A binder for this site on the JAB domain-containing protein from Tumebacillus faces a mixed chemical problem: it must cover a greasy helical face while accommodating neighbouring tyrosines, histidines and charged groups. The starting design is a helical minibinder of 68 residues. Every structure here is computed and every binding outcome is inferred from those structures, with nothing measured.

Target sequence: MRAALQVPEAVLQQTFADLSRMLPEEGVGLWSGSGQEVRTWTFLPNAAGHGERRVRFTVHPQDWIQALVSSSERGEAPLALVHSHPTAPPVPSAHDRKHWYYPDLWCVIVSFADGTPRWRAFQL

Starting binder: QNLKLLVRIIKSIFKAYSEENDLKPEEIEEEMKEMLDLIKKSDLKLTKENMSAIVAYFKAYLEEKAEQ

Each variant is compared with its parent, the best design so far. Swaps always refer to the binder.

## Variant 1: position 63

What does E63Q, in helix 3, do?

Prediction: Computed binding goes up, and this variant becomes the parent. Glutamate and glutamine both hydrogen-bond to target Tyr101 and pack against it, so contacts do not explain the gain. A neutral amide may simply cost less to shield from water.

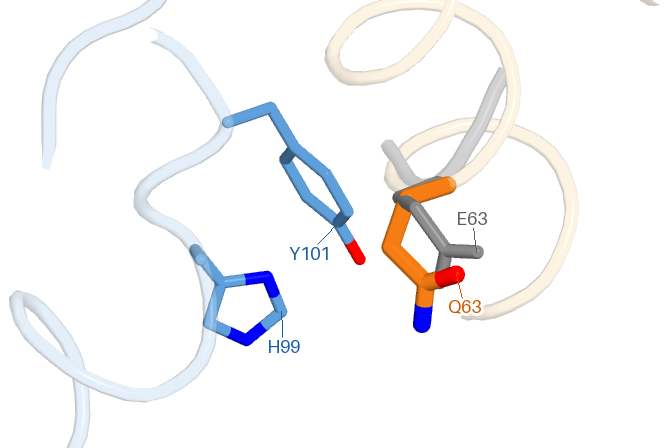
E63Q beside target His99 and Tyr101, with the old side chain gray, the new one orange and target residues blue. Throughout, dashed lines are the polar contacts of just the one model drawn; the text counts only contacts that most of the models share.

## Variant 2: position 57

How does Y57F, in helix 3, fare?

Prediction: The modelled interface deteriorates, so the swap is dropped. Tyrosine hydrogen-bonds to the backbone of target Val59 and rests on Val59, Pro61 and Trp64. Phenylalanine lacks the hydroxyl and settles against Trp64, Leu81 and Tyr102, while binder Ala53 loses its backbone bond to Trp64. In this parent, the hydroxyl probably helps position the ring.

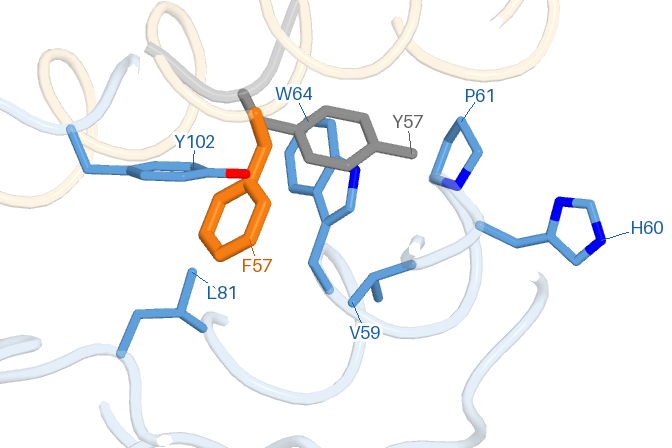
Y57F with target Val59, Pro61, Trp64, Leu81 and Tyr102.

## Variant 3: position 67

What follows from E67D, near the end of helix 3?

Prediction: This is a weaker binder in the model, and the parent stays. Both acids hydrogen-bond to target His99, leaving no obvious explanation in the contacts. Aspartate's poorer fit to helices may contribute.

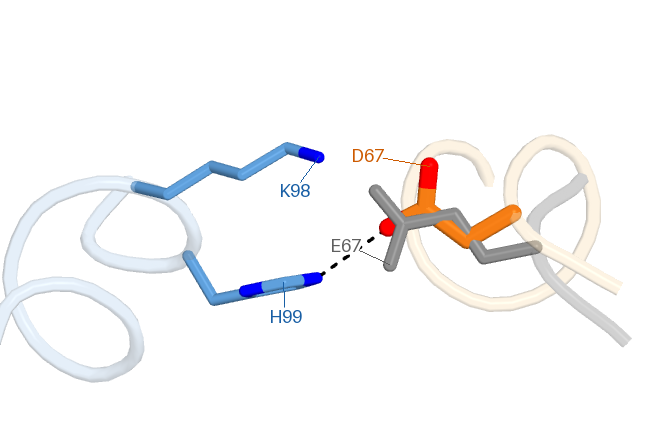
E67D with target Lys98 and His99.

## Variant 4: position 67

And E67F at the same position?

Prediction: Computed binding is essentially unchanged, so the parent is kept. The hydrogen bond to target His99 gives way to ring packing against target Arg56, apparently an even trade.

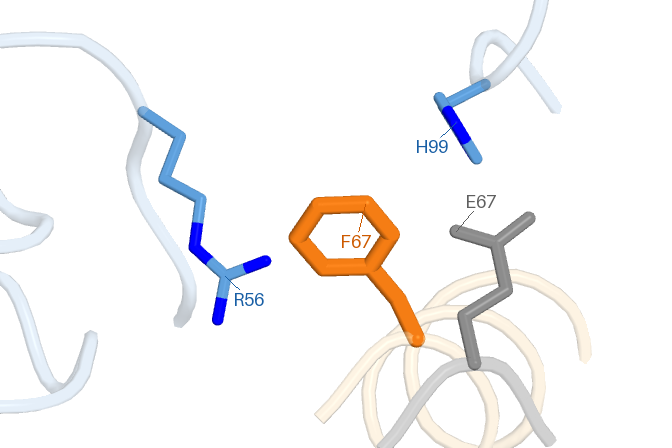
E67F with target Arg56 and His99.

## Variant 5: position 44

What happens with L44D, in the loop before helix 3?

Prediction: A large predicted loss rules it out. Leucine lies against target Leu68 and Val69, whereas aspartate finds no stable partner and the binder docks differently. This nonpolar patch probably cannot compensate a charge for giving up its water.

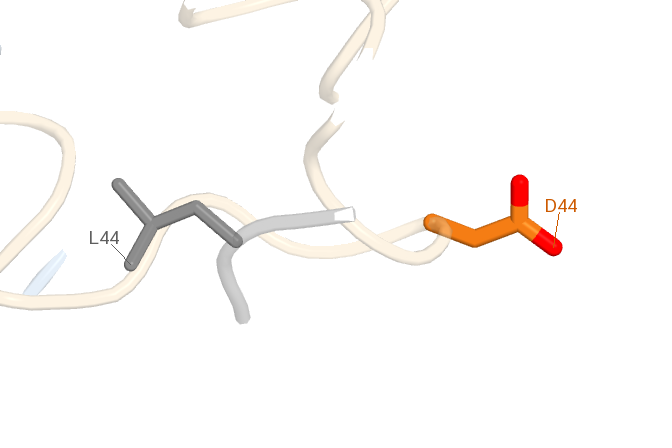
L44D with the parent overlaid on the variant and no target residue drawn.

## Variant 6: loop and helix 3

How does S42R/E49Q/K59E/Y61M compare?

Prediction: It is far less likely to bind, by the model, and is discarded. The binder adopts another pose. Gln49 and Met61 lose their predecessors' contacts with target Ala77 and Pro61, and Arg42 has no lasting partner. Lys59 lay against target Tyr101, but Glu59 only grazes His60. No single swap can be blamed.

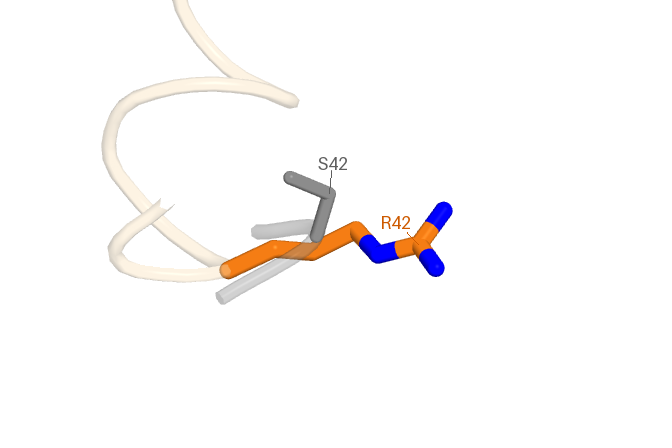
S42R with the parent overlaid on the variant and no target residue drawn.

## Variant 7: position 63

What does Q63W bring?

Prediction: Computed binding goes down, and glutamine stays. Tryptophan still lies against target Tyr101 but makes no hydrogen bond to it, suggesting that a larger surface cannot replace that polar link.

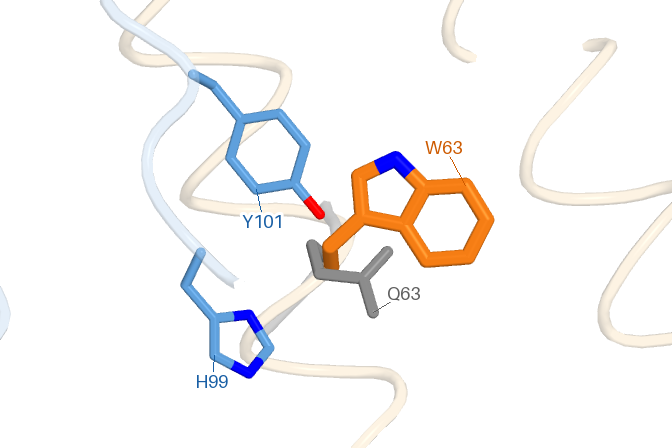
Q63W with target His99 and Tyr101.

## Variant 8: along helix 3

What comes of S52N/A56Q/Y57V/E67Q?

Prediction: The modelled interface deteriorates sharply, and the parent stands. Binder positions 52, 57 and 67 lose their hydrogen bonds to target Asp104, Val59 and His99, respectively. Gln56 meets target Tyr101 where alanine met Tyr102, and the pose shifts. The missing bonds may jointly loosen the helix's hold.

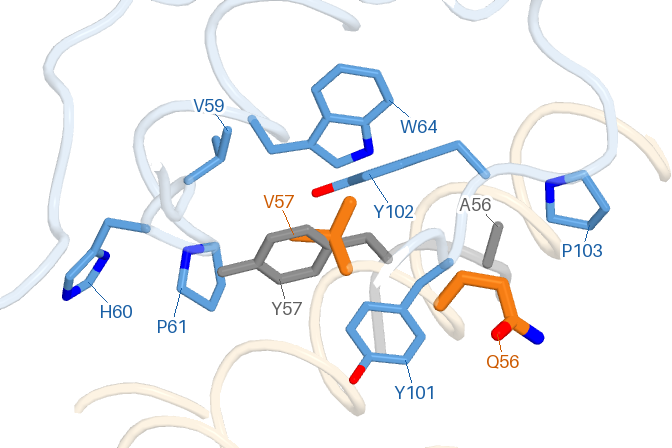
Y57V/A56Q with target Val59, Pro61, Trp64, Tyr101 and Tyr102.

## Variant 9: position 53

How does A53F, in helix 3, turn out?

Prediction: It is expected to be a much weaker binder, so alanine stays. Phenylalanine keeps the backbone bond to target Trp64 and the contact with Leu68, and adds Pro78 and Leu105. However, binder Leu38, Glu49 and Ala60 lose touch with target Pro61, Ala77 and Tyr101, respectively. The ring may disturb how the rest of the binder sits.

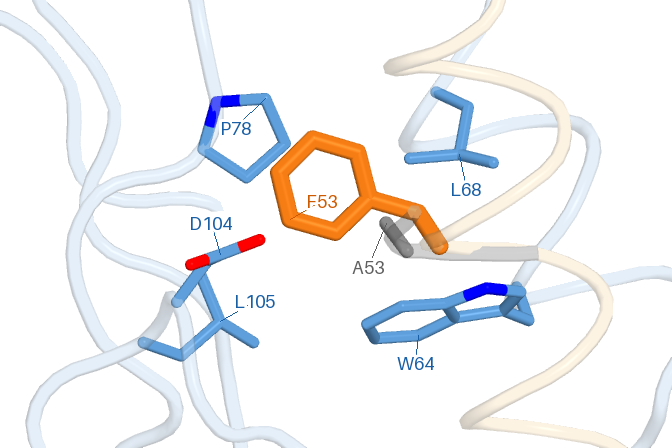
A53F with target Trp64, Leu68, Pro78 and Leu105.

## Variant 10: along helix 3

What is the effect of A53P/Y57L/E64L/E67R?

Prediction: Computed binding falls steeply, and the variant is set aside. No reliable placement emerges, so its contacts are unknown. Proline can distort a helix, and the other swaps remove groups that bond to target Val59, Arg56 and His99. Any of these could matter.

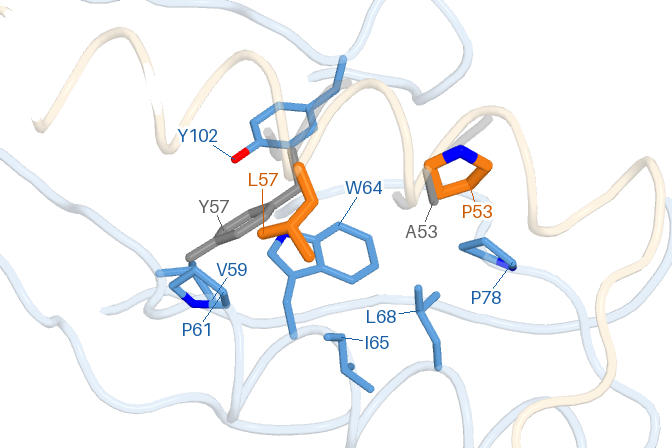
Y57L/A53P with target Val59, Pro61, Trp64, Leu68 and Tyr102.

## Variant 11: position 60

What does A60E, in helix 3, change?

Prediction: The predicted loss is large, and the parent remains. Like alanine, glutamate sits against target Tyr101 and Tyr102, and it even hydrogen-bonds to Tyr102. That bond probably fails to repay the cost of tucking a charge against aromatic rings. Binder Tyr61 and Glu64 also lose their packing on target Pro61 and Thr58.

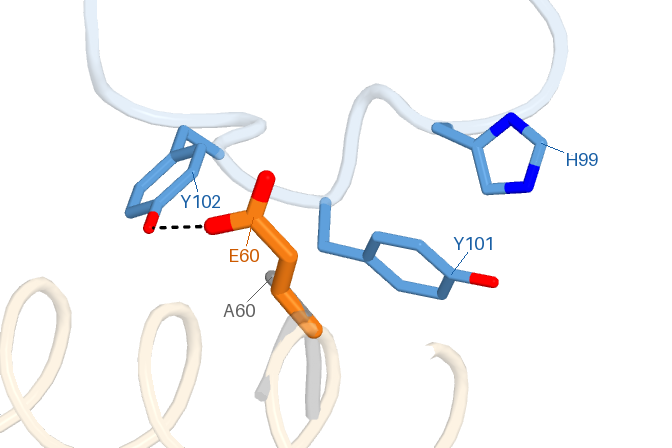
A60E with target His99, Tyr101 and Tyr102.

## Variant 12: along helix 3

Where does S52E/I54V/Q63E/E64T lead?

Prediction: The model makes it much less likely to bind, and it is not kept. Glu52 puts a like charge beside target Asp104, where serine made a hydrogen bond. The shorter Val54 only brushes target Ile65 and Leu68, Glu63 lacks the bond to Tyr101, and Thr64 forfeits the salt bridge with Arg56. Each is a plausible contributor.

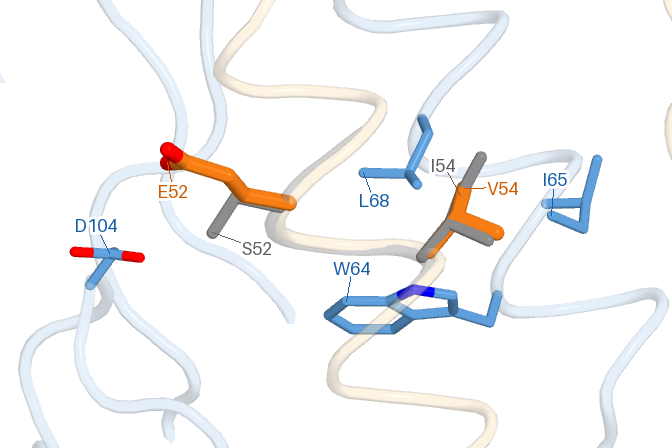
I54V/S52E with target Trp64, Ile65, Leu68 and Asp104.

## Variant 13: loop and helix 3

How does K45Y/I54W/Y57M/Q63A perform?

Prediction: A much weaker binder is expected, so the parent is retained. The model cannot place this variant with confidence. Trp54 may crowd target Ile65 and Leu68, while Met57 and Ala63 cannot supply the parent's hydrogen bonds to target Val59 and Tyr101. Lys45 had only skimmed target Ser72.

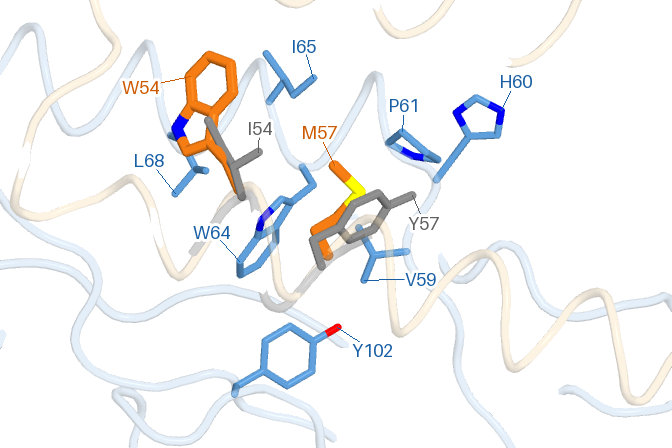
Y57M/I54W with target Val59, Pro61, Trp64, Ile65 and Leu68.

## Variant 14: helices 2 and 3

What results from I39V/A53W/Q63M/E67I?

Prediction: Computed binding drops heavily, and these swaps are left behind. Trp53 reaches target Pro78 and Leu105 but loses the backbone bond to Trp64. Val39, Met63 and Ile67 rest on target Ile65, Tyr101 and Arg56, respectively. The pose shifts, and hydrogen bonds to target Tyr101, His99 and Asp104 disappear. Bulk at binder position 53 is a suspect, though not isolated here.

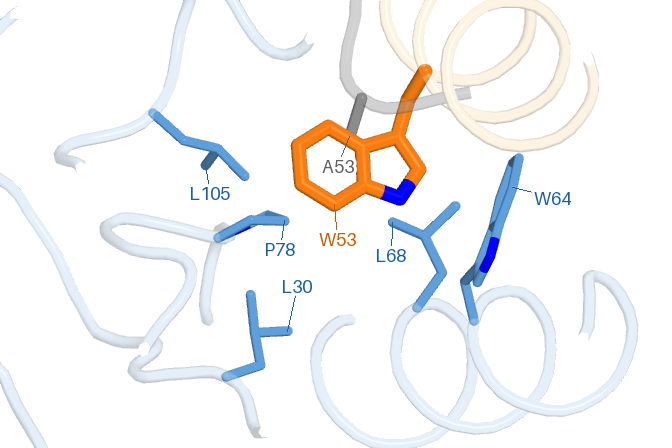
A53W with target Trp64, Leu68, Pro78 and Leu105.

## Variant 15: mid-helix 3

What does A56G/Y57F/K59M/A60F do?

Prediction: The modelled interface improves, and all four swaps enter the new parent. Binder Phe60 leaves alanine's contacts with target Tyr101 and Tyr102 for target Phe57, Thr58 and His99. Binder Phe57 gives up the hydrogen bond but covers target Val59, Pro61, Trp64 and Tyr102. Met59 replaces lysine against target Tyr101, and Gly56 sits lightly by both tyrosines.

Y57F alone was a predicted loss, so its context seems to matter. Glycine may leave room for the rings to settle, but no swap can take individual credit.

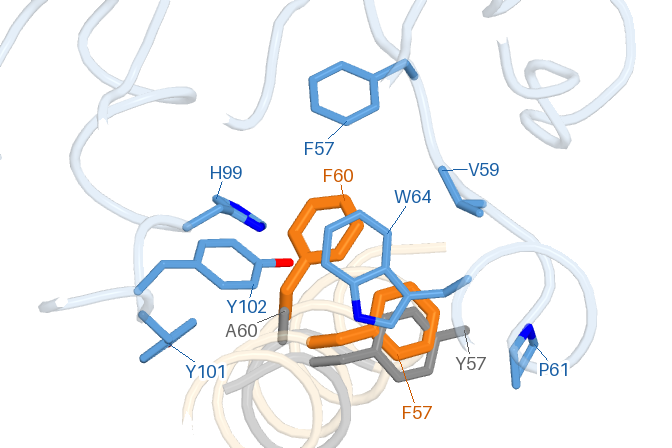
Y57F/A60F with target Phe57, Val59, Pro61, Trp64, His99, Tyr101 and Tyr102.

## Variant 16: along helix 3

How does A53F/F57L/Y61V/E67R fare?

Prediction: It brings a large predicted loss, and the parent holds. Phe53 spreads over more target residues but loses the backbone bond to Trp64. Leu57 no longer reaches target Val59 or Pro61, although Val61 still touches Pro61. Arg67 keeps a hydrogen bond to target His99 but gives up glutamate's salt bridge with Lys98. These changes probably compound one another.

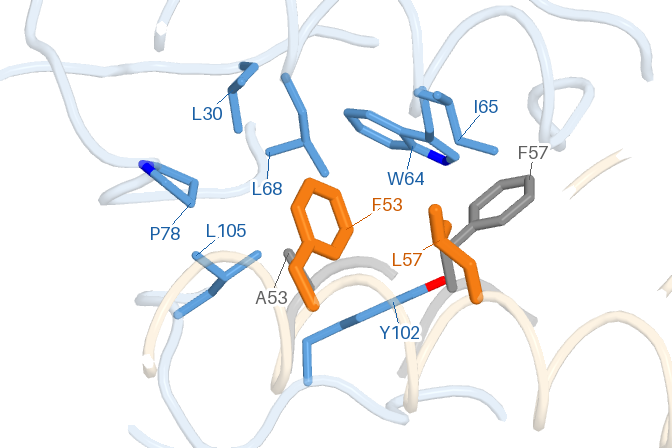
A53F/F57L with target Trp64, Leu68, Pro78, Tyr102 and Leu105.

## What the target wants

The best design is variant 15, carrying A56G/Y57F/K59M/A60F/E63Q. Its predicted binding is far better than the start's, and its interface is confidently modelled.

Final binder: QNLKLLVRIIKSIFKAYSEENDLKPEEIEEEMKEMLDLIKKSDLKLTKENMSAIVGFFMFYLQEKAEQ

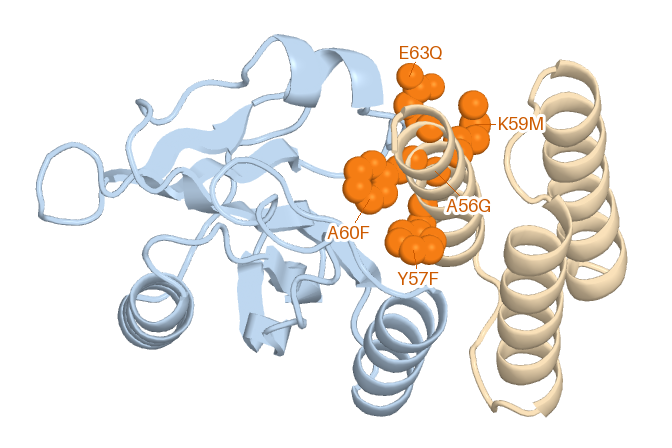
The final complex, with the target pale blue, the binder pale orange and side chains that differ from the start as orange spheres.

The predictions favor a nonpolar centre. Binder Met35, Leu38, Ile39, Leu44 and Ile54 together cover target Pro61, Ile65, Leu68 and Val69. Binder position 57 suits an aromatic ring against target Trp64: tyrosine in the original setting, or phenylalanine alongside Gly56, Met59 and Phe60. Binder position 53 does best as alanine.

Around this centre, they favor matched polar partners. Binder Gln63 hydrogen-bonds to target Tyr101, binder Ser52 and Lys48 meet Asp104, and binder Glu64 and Glu67 pair with Arg56 and Lys98. Position 67 also tolerated phenylalanine in an earlier parent.

The predictions argue against acids at binder positions 44 and 60, bulk at 53, tryptophan at 63 and aspartate at 67. An acid facing target Asp104 is also suspect, though seen only among other swaps. Extra contacts appear to help only when the rest of the interface stays well seated.